# Designing a minibinder for a HicB-like antitoxin

How can a small helical protein cover hydrophobic side chains scattered among charges and exposed backbone groups? That was the problem posed by the target, a HicB-like antitoxin domain-containing protein. Its site combined a glutamate-rich helix with neighbouring strands, where covering a polar group without giving it a partner could be costly.

Target sequence: MELTAIIKEGEKQFVALCPEIDAVSQGFSVEEALDNLKEAVEVYIEEMGLPEEIKRSDTLIAHFEVFPHGETTRSIRT

Starting binder, 74 residues: SFYRLLDLYERRVEEFALRPEIRAELLRDIAEARRRIEAIDAMGLSEAEKRRRKAEIIEPLHRKVSRALLEHVQ

Predicted complex (target, then binder):
Amino acid sequence: MELTAIIKEGEKQFVALCPEIDAVSQGFSVEEALDNLKEAVEVYIEEMGLPEEIKRSDTLIAHFEVFPHGETTRSIRT
Amino acid sequence: SFYRLLDLYERRVEEFALRPEIRAELLRDIAEARRRIEAIDAMGLSEAEKRRRKAEIIEPLHRKVSRALLEHVQ
């Protein structure tokens, strides 16, 4: 089974999030954070079971652009 | 067992660069959850009912620990 990891770099540690399970772990490297996340997710699934939402649907990842300065953008079309 | 989850949460909370008061609060929550789960195991309930009650304790703890780790990364 394949799950998602989102990794953020903090000042002292990397933080890894698995959004499908709401699990979080950390490490002093990307590899360590990911390994720790994998352990946490595996233990959670073994003990709590797989959430029903995960059994039915996949996680989608999207990226989008924002313009925080309040600029007005004219759309050309309907 | 759910004790594996509690041991893992405790390890993560101790290893993570958290403020001391946040760490202390989470360790107290984990200890309380452990006591409640031990009490459930001692009851004369079916294994299914024990599991249901223990899961009700673990789910909010899981979310609280995870949120703290996300919000207090240093």
């Amino acid at each position: 089974m394949e799950l998602t990891a989102i990794i953020k770099e903090g000042e002292k540690q990397f933080v890894a999030l698995c959004p499908e399970i709401d699990a979080v772990s950390q490490g002093f490297s990307v590899e360590e954070a990911l390994d720790n996340l994998k352990e946490a997710v595996e233990v959670y699934i073994e003990e709590m079971g797989l959430p029903e939402e995960i059994k039915r649907s996949d996680t989608l990842i999207a990226h989008f652009e924002v313009f925080p300065h309040g600029e007005t953008t004219r759309s050309i079309r309907t | 067992s759910f004790y594996r989850l509690l041991d893992l949460y405790e390890r993560r909370v101790e290893e993570f660069a958290l403020r001391p008061e946040i760490r202390a609060e989470l360790l107290r929550d984990i200890a309380e959850a452990r006591r409640r789960i031990e009490a459930i195991d001692a009851m004369g309930l079916s294994e299914a009912e024990k599991r249901r009650r223990k899961a009700e304790i673990i789910e909010p703890l899981h979310r609280k620990v995870s949120r703290a780790l996300l919000e207090h990364v240093q």

All structures and binding changes described here were computed, and none was measured. Each variant was made from the baseline, the best design up to that point, and compared with it. Mutated residues belong to the binder, and their contact partners to the target.

## Leu70Trp

Binder Leu70, in helix 3, rested against target Val24. With tryptophan, the modelled interface improved, and the variant became the baseline. Trp70 reached Lys8, Val15 and Leu17 and hydrogen-bonded through its backbone to Lys8. The broad indole probably covered more of the strands' nonpolar surface.

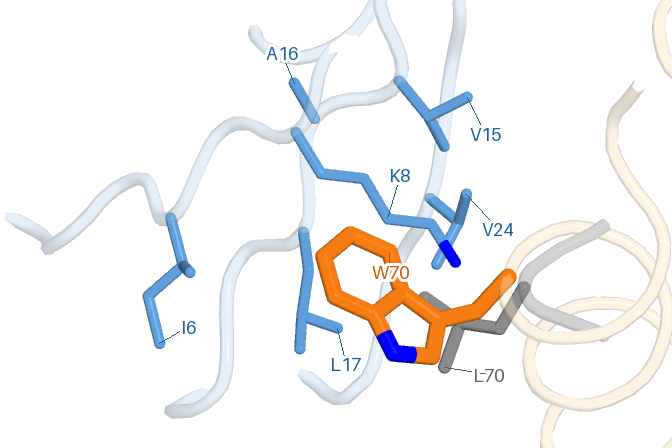
Leu70Trp is shown with the old side chain gray, the new one orange, and target residues including Lys8, Val15, Leu17 and Val24 blue. Dashes in these pictures mark polar contacts in a single prediction; a bond that most other predictions lack is treated as absent in the text.

## Arg12Gln + Ala17Gln

Arg12, in helix 1, formed a salt bridge with target Glu39 and hydrogen bonds with Ser25 and Asn36. The backbone of loop residue Ala17 bonded to Gln13. Predicted binding hardly changed, and the baseline stayed. Gln12 bonded to the Val24 backbone and Gln17 touched target Lys12, perhaps offsetting the losses.

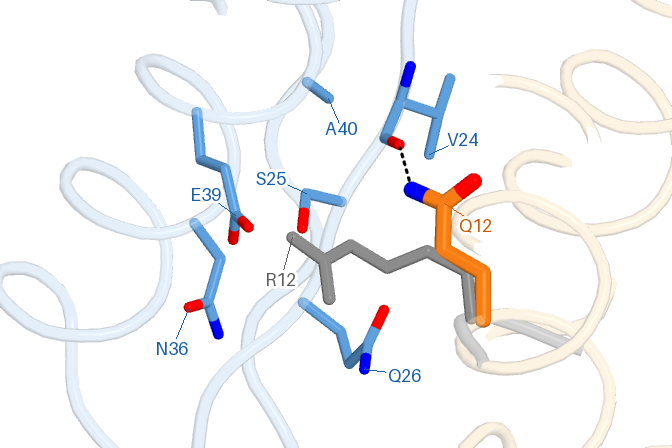
Arg12Gln is shown with target Val24, Ser25, Asn36 and Glu39.

## Arg51Met

Arg51, in helix 3, hydrogen-bonded to the backbone of target Glu47. Methionine was predicted to be harmless but was not kept. It made no lasting contact, while the backbone of binder Phe2 gained a bond to Glu47, possibly compensating.

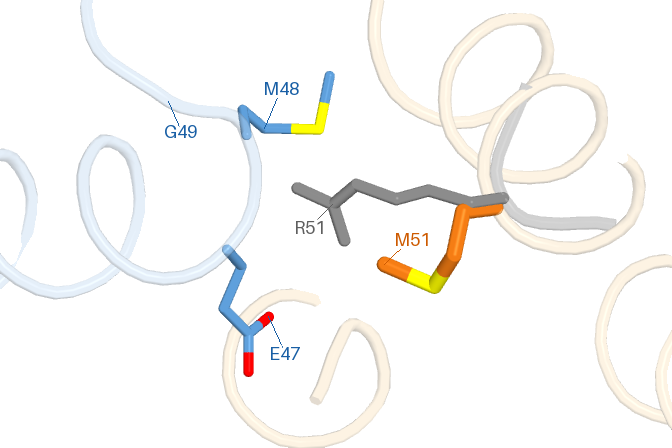
Arg51Met is shown with target Glu47, Met48 and Gly49.

## Leu5Phe + Phe16Leu + Ala17Asn + Gln74Thr

Leu5, in helix 1, lay against target Val43, Tyr44, Glu47 and Met48. In the loops, Phe16 touched Val15 and Gln26, while Ala17 and Gln74 bonded through their backbones to Gln13 and Lys12. The variant was predicted to bind worse and was dropped. Phe5 lost Met48 and Leu16 lost Val15, although Asn17 touched Lys12 and Thr74 added a backbone bond. Poorer nonpolar fit may have contributed, but no mutation was isolated.

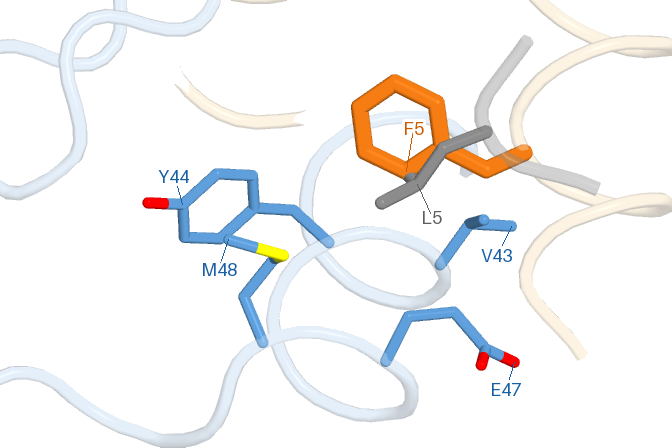
Leu5Phe is shown with target Val43, Tyr44, Glu47 and Met48.

## His62Asn

His62, in helix 3, hydrogen-bonded to the target backbone at Ile21 and Asp22 and leaned on Asp22, Ala23 and Tyr44. Asparagine was predicted to be helpful and was carried forward. It kept both bonds and the Tyr44 contact, while contacts around binder Arg12 rearranged. The smaller amide may have let this baseline settle more comfortably.

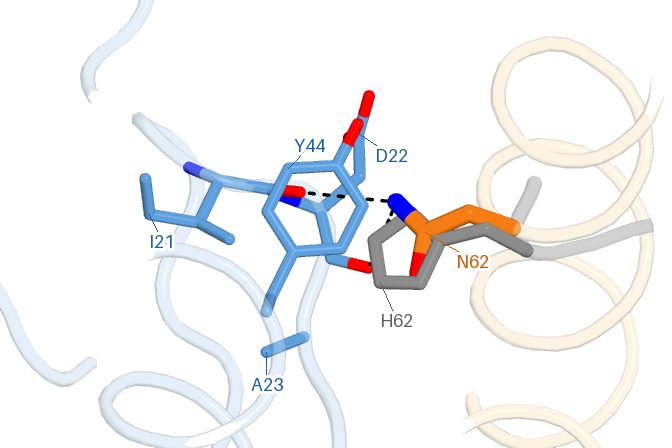
His62Asn is shown with target Ile21, Asp22, Ala23 and Tyr44.

## Arg11Pro + Phe16Arg + Ala55Val + Val73Glu

Arg11 paired with target Glu39, and Phe16 covered Val15, Val24, Ser25 and Gln26. Ala55 touched Met48, and loop residue Val73 met Gln13 and Val15. The modelled interface was about as good as before, so the baseline stood. Pro11 lost the salt bridge and Val55 stayed on Met48. New hydrogen bonds, from Arg16 to Gln13 and between Glu73 and the target backbone at Glu11 and Lys12, may have balanced the losses.

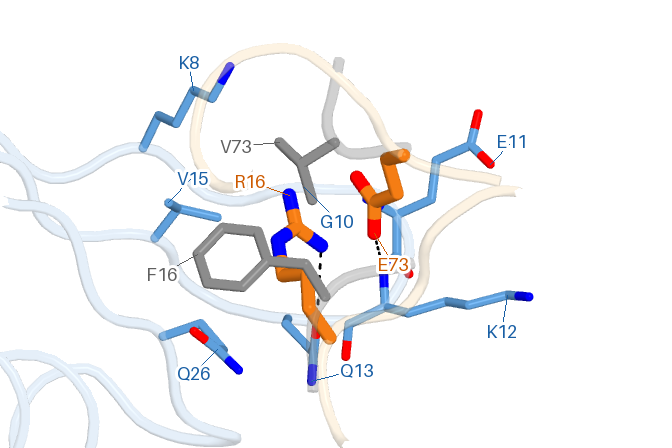
Phe16Arg and Val73Glu are shown with target Glu11, Lys12, Gln13, Val15 and Gln26.

## Arg4Tyr

Arg4, in helix 1, touched target Val43 and formed salt bridges with Glu46 and Glu47. The tyrosine variant was predicted to bind more weakly and was set aside. Tyr4 kept Val43 and hydrogen-bonded to Glu39, but a neutral ring probably suited this acidic patch less than a flexible, positive side chain.

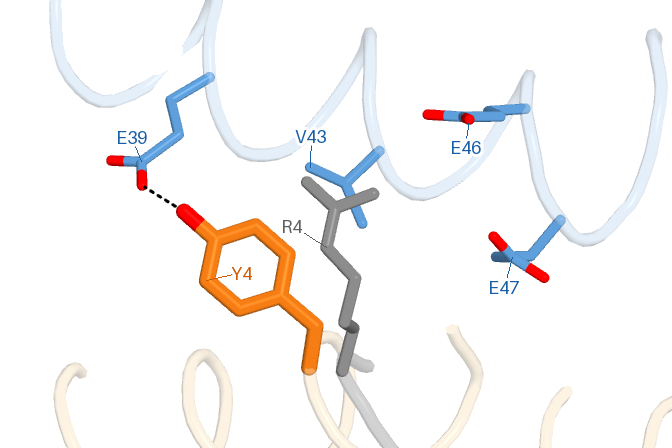
Arg4Tyr is shown with target Glu39, Val43, Glu46 and Glu47.

## Phe2Pro + Ala55Ser + Ile58Ser + Gln74Val

Phe2, Ala55 and Ile58 surrounded target Met48, while Gln74 grazed the target loop from Gly10 to Lys12. The modelled interface deteriorated sharply, and the baseline remained. Pro2 left Met48 and Ser55 scarcely reached it, though Ser58 stayed in contact and Val74 gained backbone bonds. A less hydrophobic setting for the methionine was a plausible cause, but the four effects could not be separated.

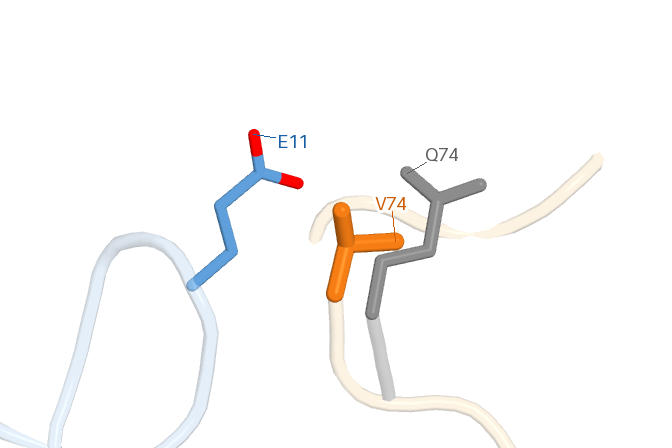
Gln74Val is shown with target Glu11.

## Phe16Ile + Ile58Arg + Arg67Pro + Val73Ala

Phe16 and Val73 lay on the target's strands, Ile58 touched Met48, and Arg67 brushed Asp22. Together the mutations were predicted to be harmful, and none was kept. Ile16 retained only Gln26 and Ala73 only Val15, while Arg58 brought a charge beside Met48. Any of these could have mattered, as could a proline straining helix 3.

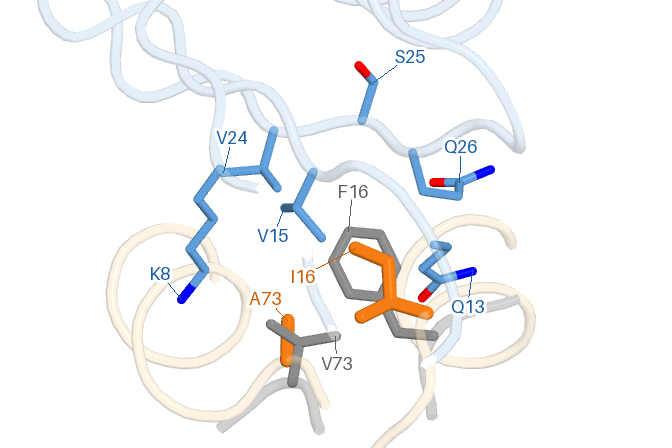
Phe16Ile and Val73Ala are shown with target Gln13, Val15, Val24 and Gln26.

## Ala55Ile + Leu69Tyr

In helix 3, Ala55 contacted target Met48 and Leu69 only just reached Val24. This variant was predicted to bind far worse and was discarded. Both larger residues contacted the same partners, while several helix 1 contacts shifted. Added bulk may have disturbed the fit, but the contacts did not explain so large a decline.

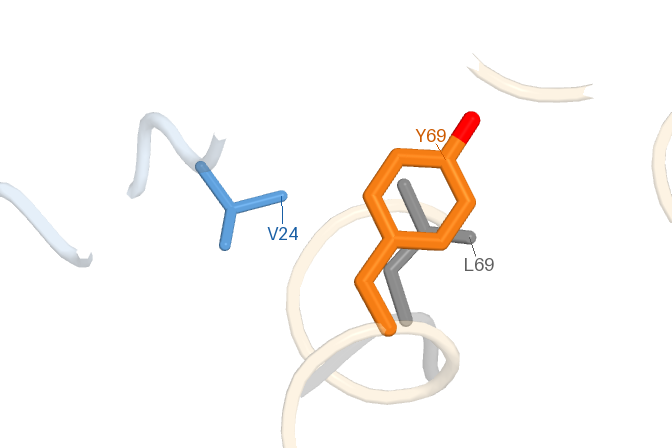
Leu69Tyr is shown with target Val24.

## Phe2Tyr + Phe16Arg

Phe2 sat against target Met48, and Phe16 spanned Val15 and Val24 through Gln26. Much weaker binding was predicted, so the baseline held. Tyr2 kept Met48 and added Glu47, while Arg16 touched only Gln26. Arg16 had been tolerated earlier, casting suspicion on the tyrosine hydroxyl, but its companion mutations had been different.

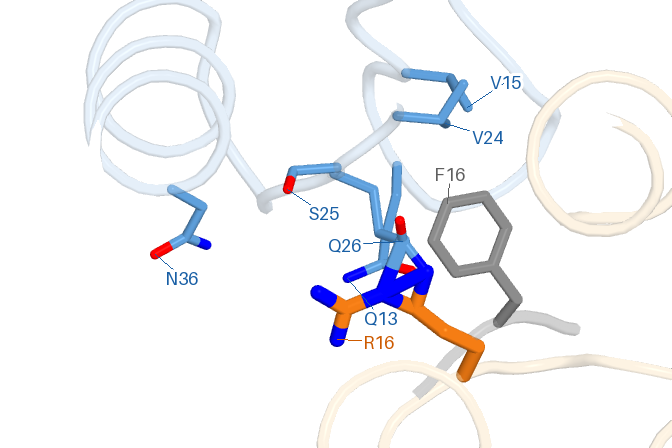
Phe16Arg is shown with target Val15, Val24, Ser25 and Gln26.

## Arg12Ser + Phe16Ala

Arg12 paired with target Glu39 and bonded to the backbones of Val24 and Asn36, while Phe16 covered the adjacent strands. The variant was predicted to bind better and became the baseline. Ser12 hydrogen-bonded to Gln26, which Ala16 also touched, and binder Leu8 and Ala17 gained contacts. Trimming two large side chains together may have allowed a closer approach.

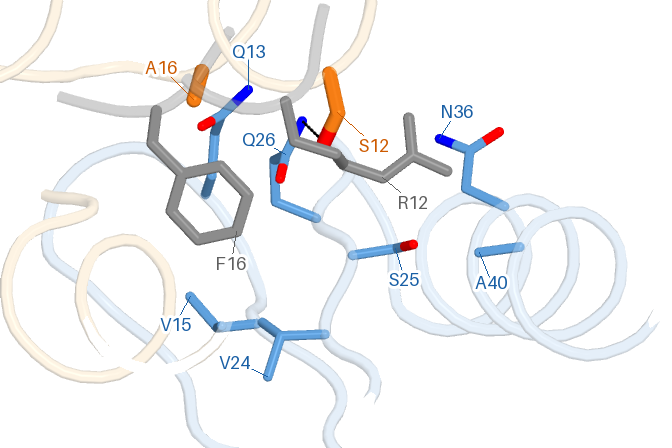
Arg12Ser and Phe16Ala are shown with target Val15, Val24, Ser25, Gln26 and Asn36.

## Ala17Ser

Ala17 touched target Lys12 and Gln13, bonding to the latter through its backbone. Serine left predicted binding essentially unchanged and was not adopted. The contacts persisted, suggesting that the hydroxyl added little.

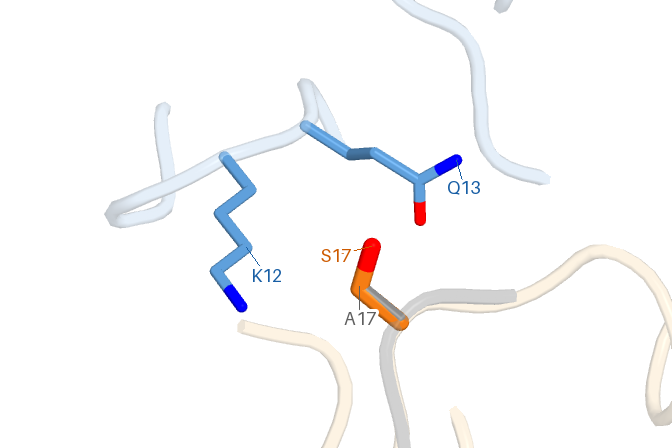
Ala17Ser is shown with target Lys12 and Gln13.

## Arg4Lys

In this baseline, Arg4 touched target Val43 and paired with Glu46. Lysine was predicted to be harmless, though arginine stayed. Lys4 kept Val43 without the salt bridge, so positive charge near the glutamates may have mattered more than a particular pairing.

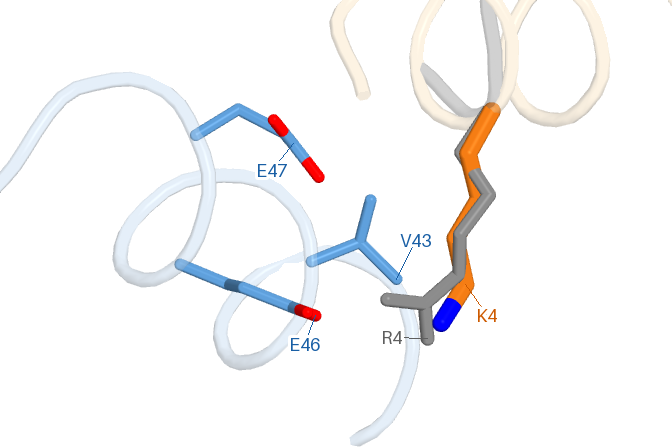
Arg4Lys is shown with target Val43, Glu46 and Glu47.

## Phe2Leu + Ser12Phe + Arg51His + Asn62His

Phe2 touched target Met48 and Ser12 bonded to Gln26. Arg51 bonded to the backbone of Glu47, and Asn62 to that of Ile21 and Asp22. The combination was predicted to bind more tightly, and all four mutations were kept. Phe12 covered Ser25, Asn36 and Ala40 while retaining a backbone bond to Gln26. Leu2 met Glu47 and Met48, and both histidines preserved the bonds to the target backbone. The ring at position 12 may have filled available space, but no single mutation could be credited, including the return to His62.

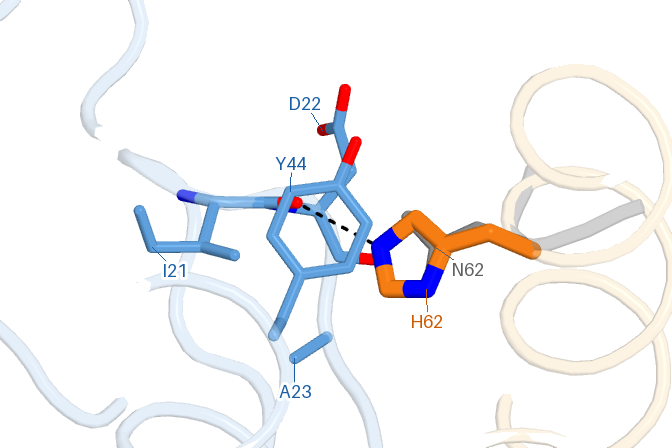
Asn62His is shown with target Ile21, Asp22, Ala23 and Tyr44.

## Leu2Lys

Leu2, at the start of helix 1, contacted target Glu47 and Met48. The modelled interface neither improved nor deteriorated appreciably, and leucine remained. Lys2 merely grazed Glu47, suggesting that close contact here was dispensable.

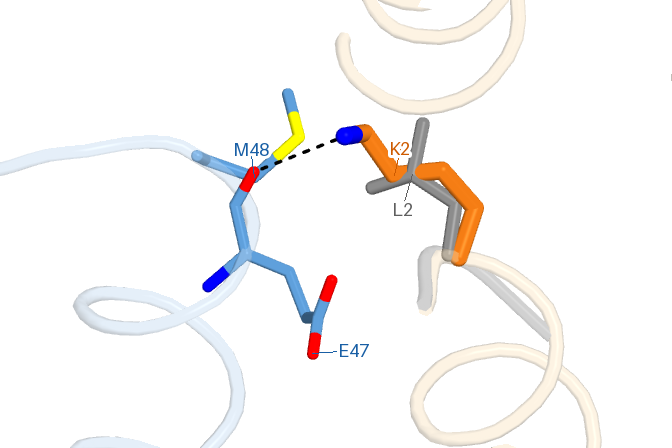
Leu2Lys is shown with target Glu47 and Met48.

## Arg52Glu

Arg52, in helix 3, had no persistent target partner. Reversing its charge was predicted to be harmless and left the baseline in place. Glu52 also stayed clear of the target, which probably explained the indifference.

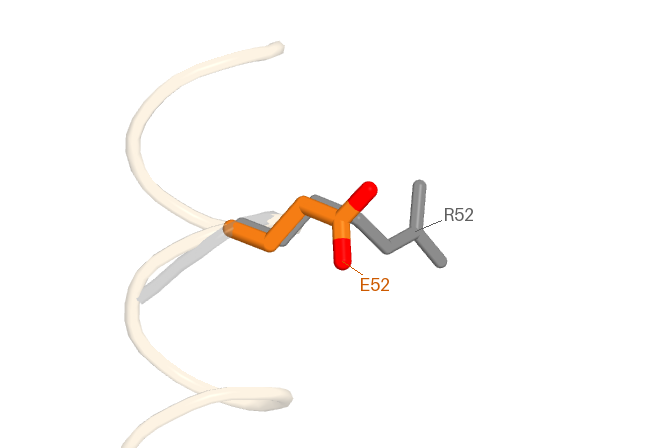
Arg52Glu is shown with no target residue close enough to draw.

## Leu5Ala

Leu5 lay against target Val43, Tyr44, Glu47 and Met48. The alanine variant was predicted to bind about equally well and was not carried forward. Ala5 only brushed Val43, and the contacts did not explain why this loss was tolerated.

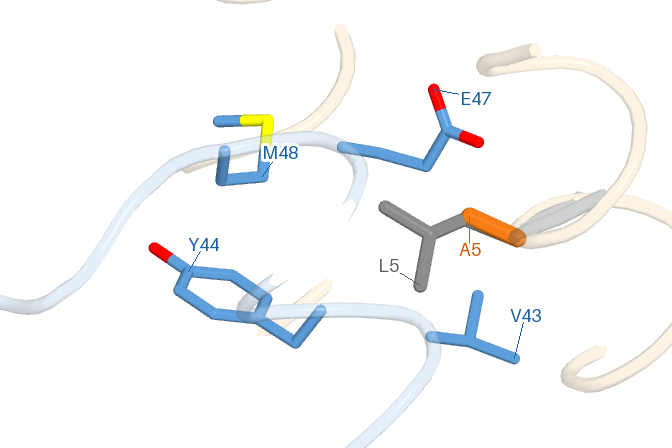
Leu5Ala is shown with target Val43, Tyr44, Glu47 and Met48.

## The resulting design and what the target wants

The best design came from Phe2Leu + Ser12Phe + Arg51His + Asn62His. Relative to the start, it carried Phe2Leu + Arg12Phe + Phe16Ala + Arg51His + Leu70Trp and was predicted to bind far better, with a confidently modelled interface.

Final sequence: SLYRLLDLYERFVEEAALRPEIRAELLRDIAEARRRIEAIDAMGLSEAEKHRRKAEIIEPLHRKVSRALWEHVQ

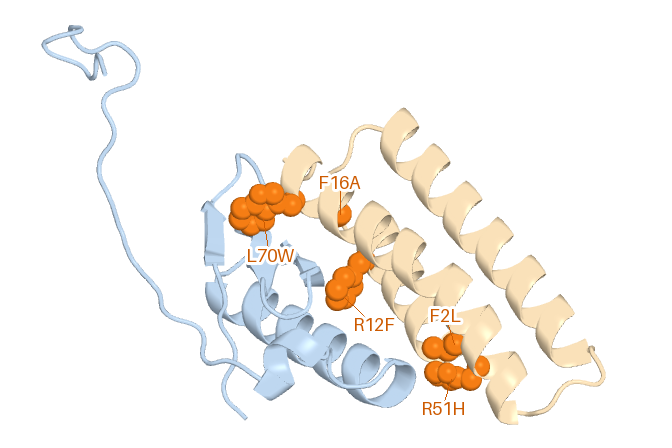
The final complex is shown with the target pale blue, the binder pale orange, and side chains that differ from the start as orange spheres.

On the target's strands, the predictions favored tryptophan at binder position 70 and a hydrogen-bonding residue at 62, facing the backbone of Ile21 and Asp22. Asparagine was preferred there in the only isolated comparison, though the best design carried histidine. Alanine at 16 worked alongside serine or phenylalanine at 12.

Along the target's helix, they favored arginine or lysine at binder position 4 near the glutamates, with Ala55 and Ile58 retained beside target Met48. Binder Leu2 and Leu5 also covered this helix, but each tolerated a replacement that made less contact.

The predictions argued against tyrosine at 4. Less certainly, because these mutations came in groups, they also discouraged proline or tyrosine at 2, polar residues at 58, proline within helix 3, and enlarging 55 and 69 together.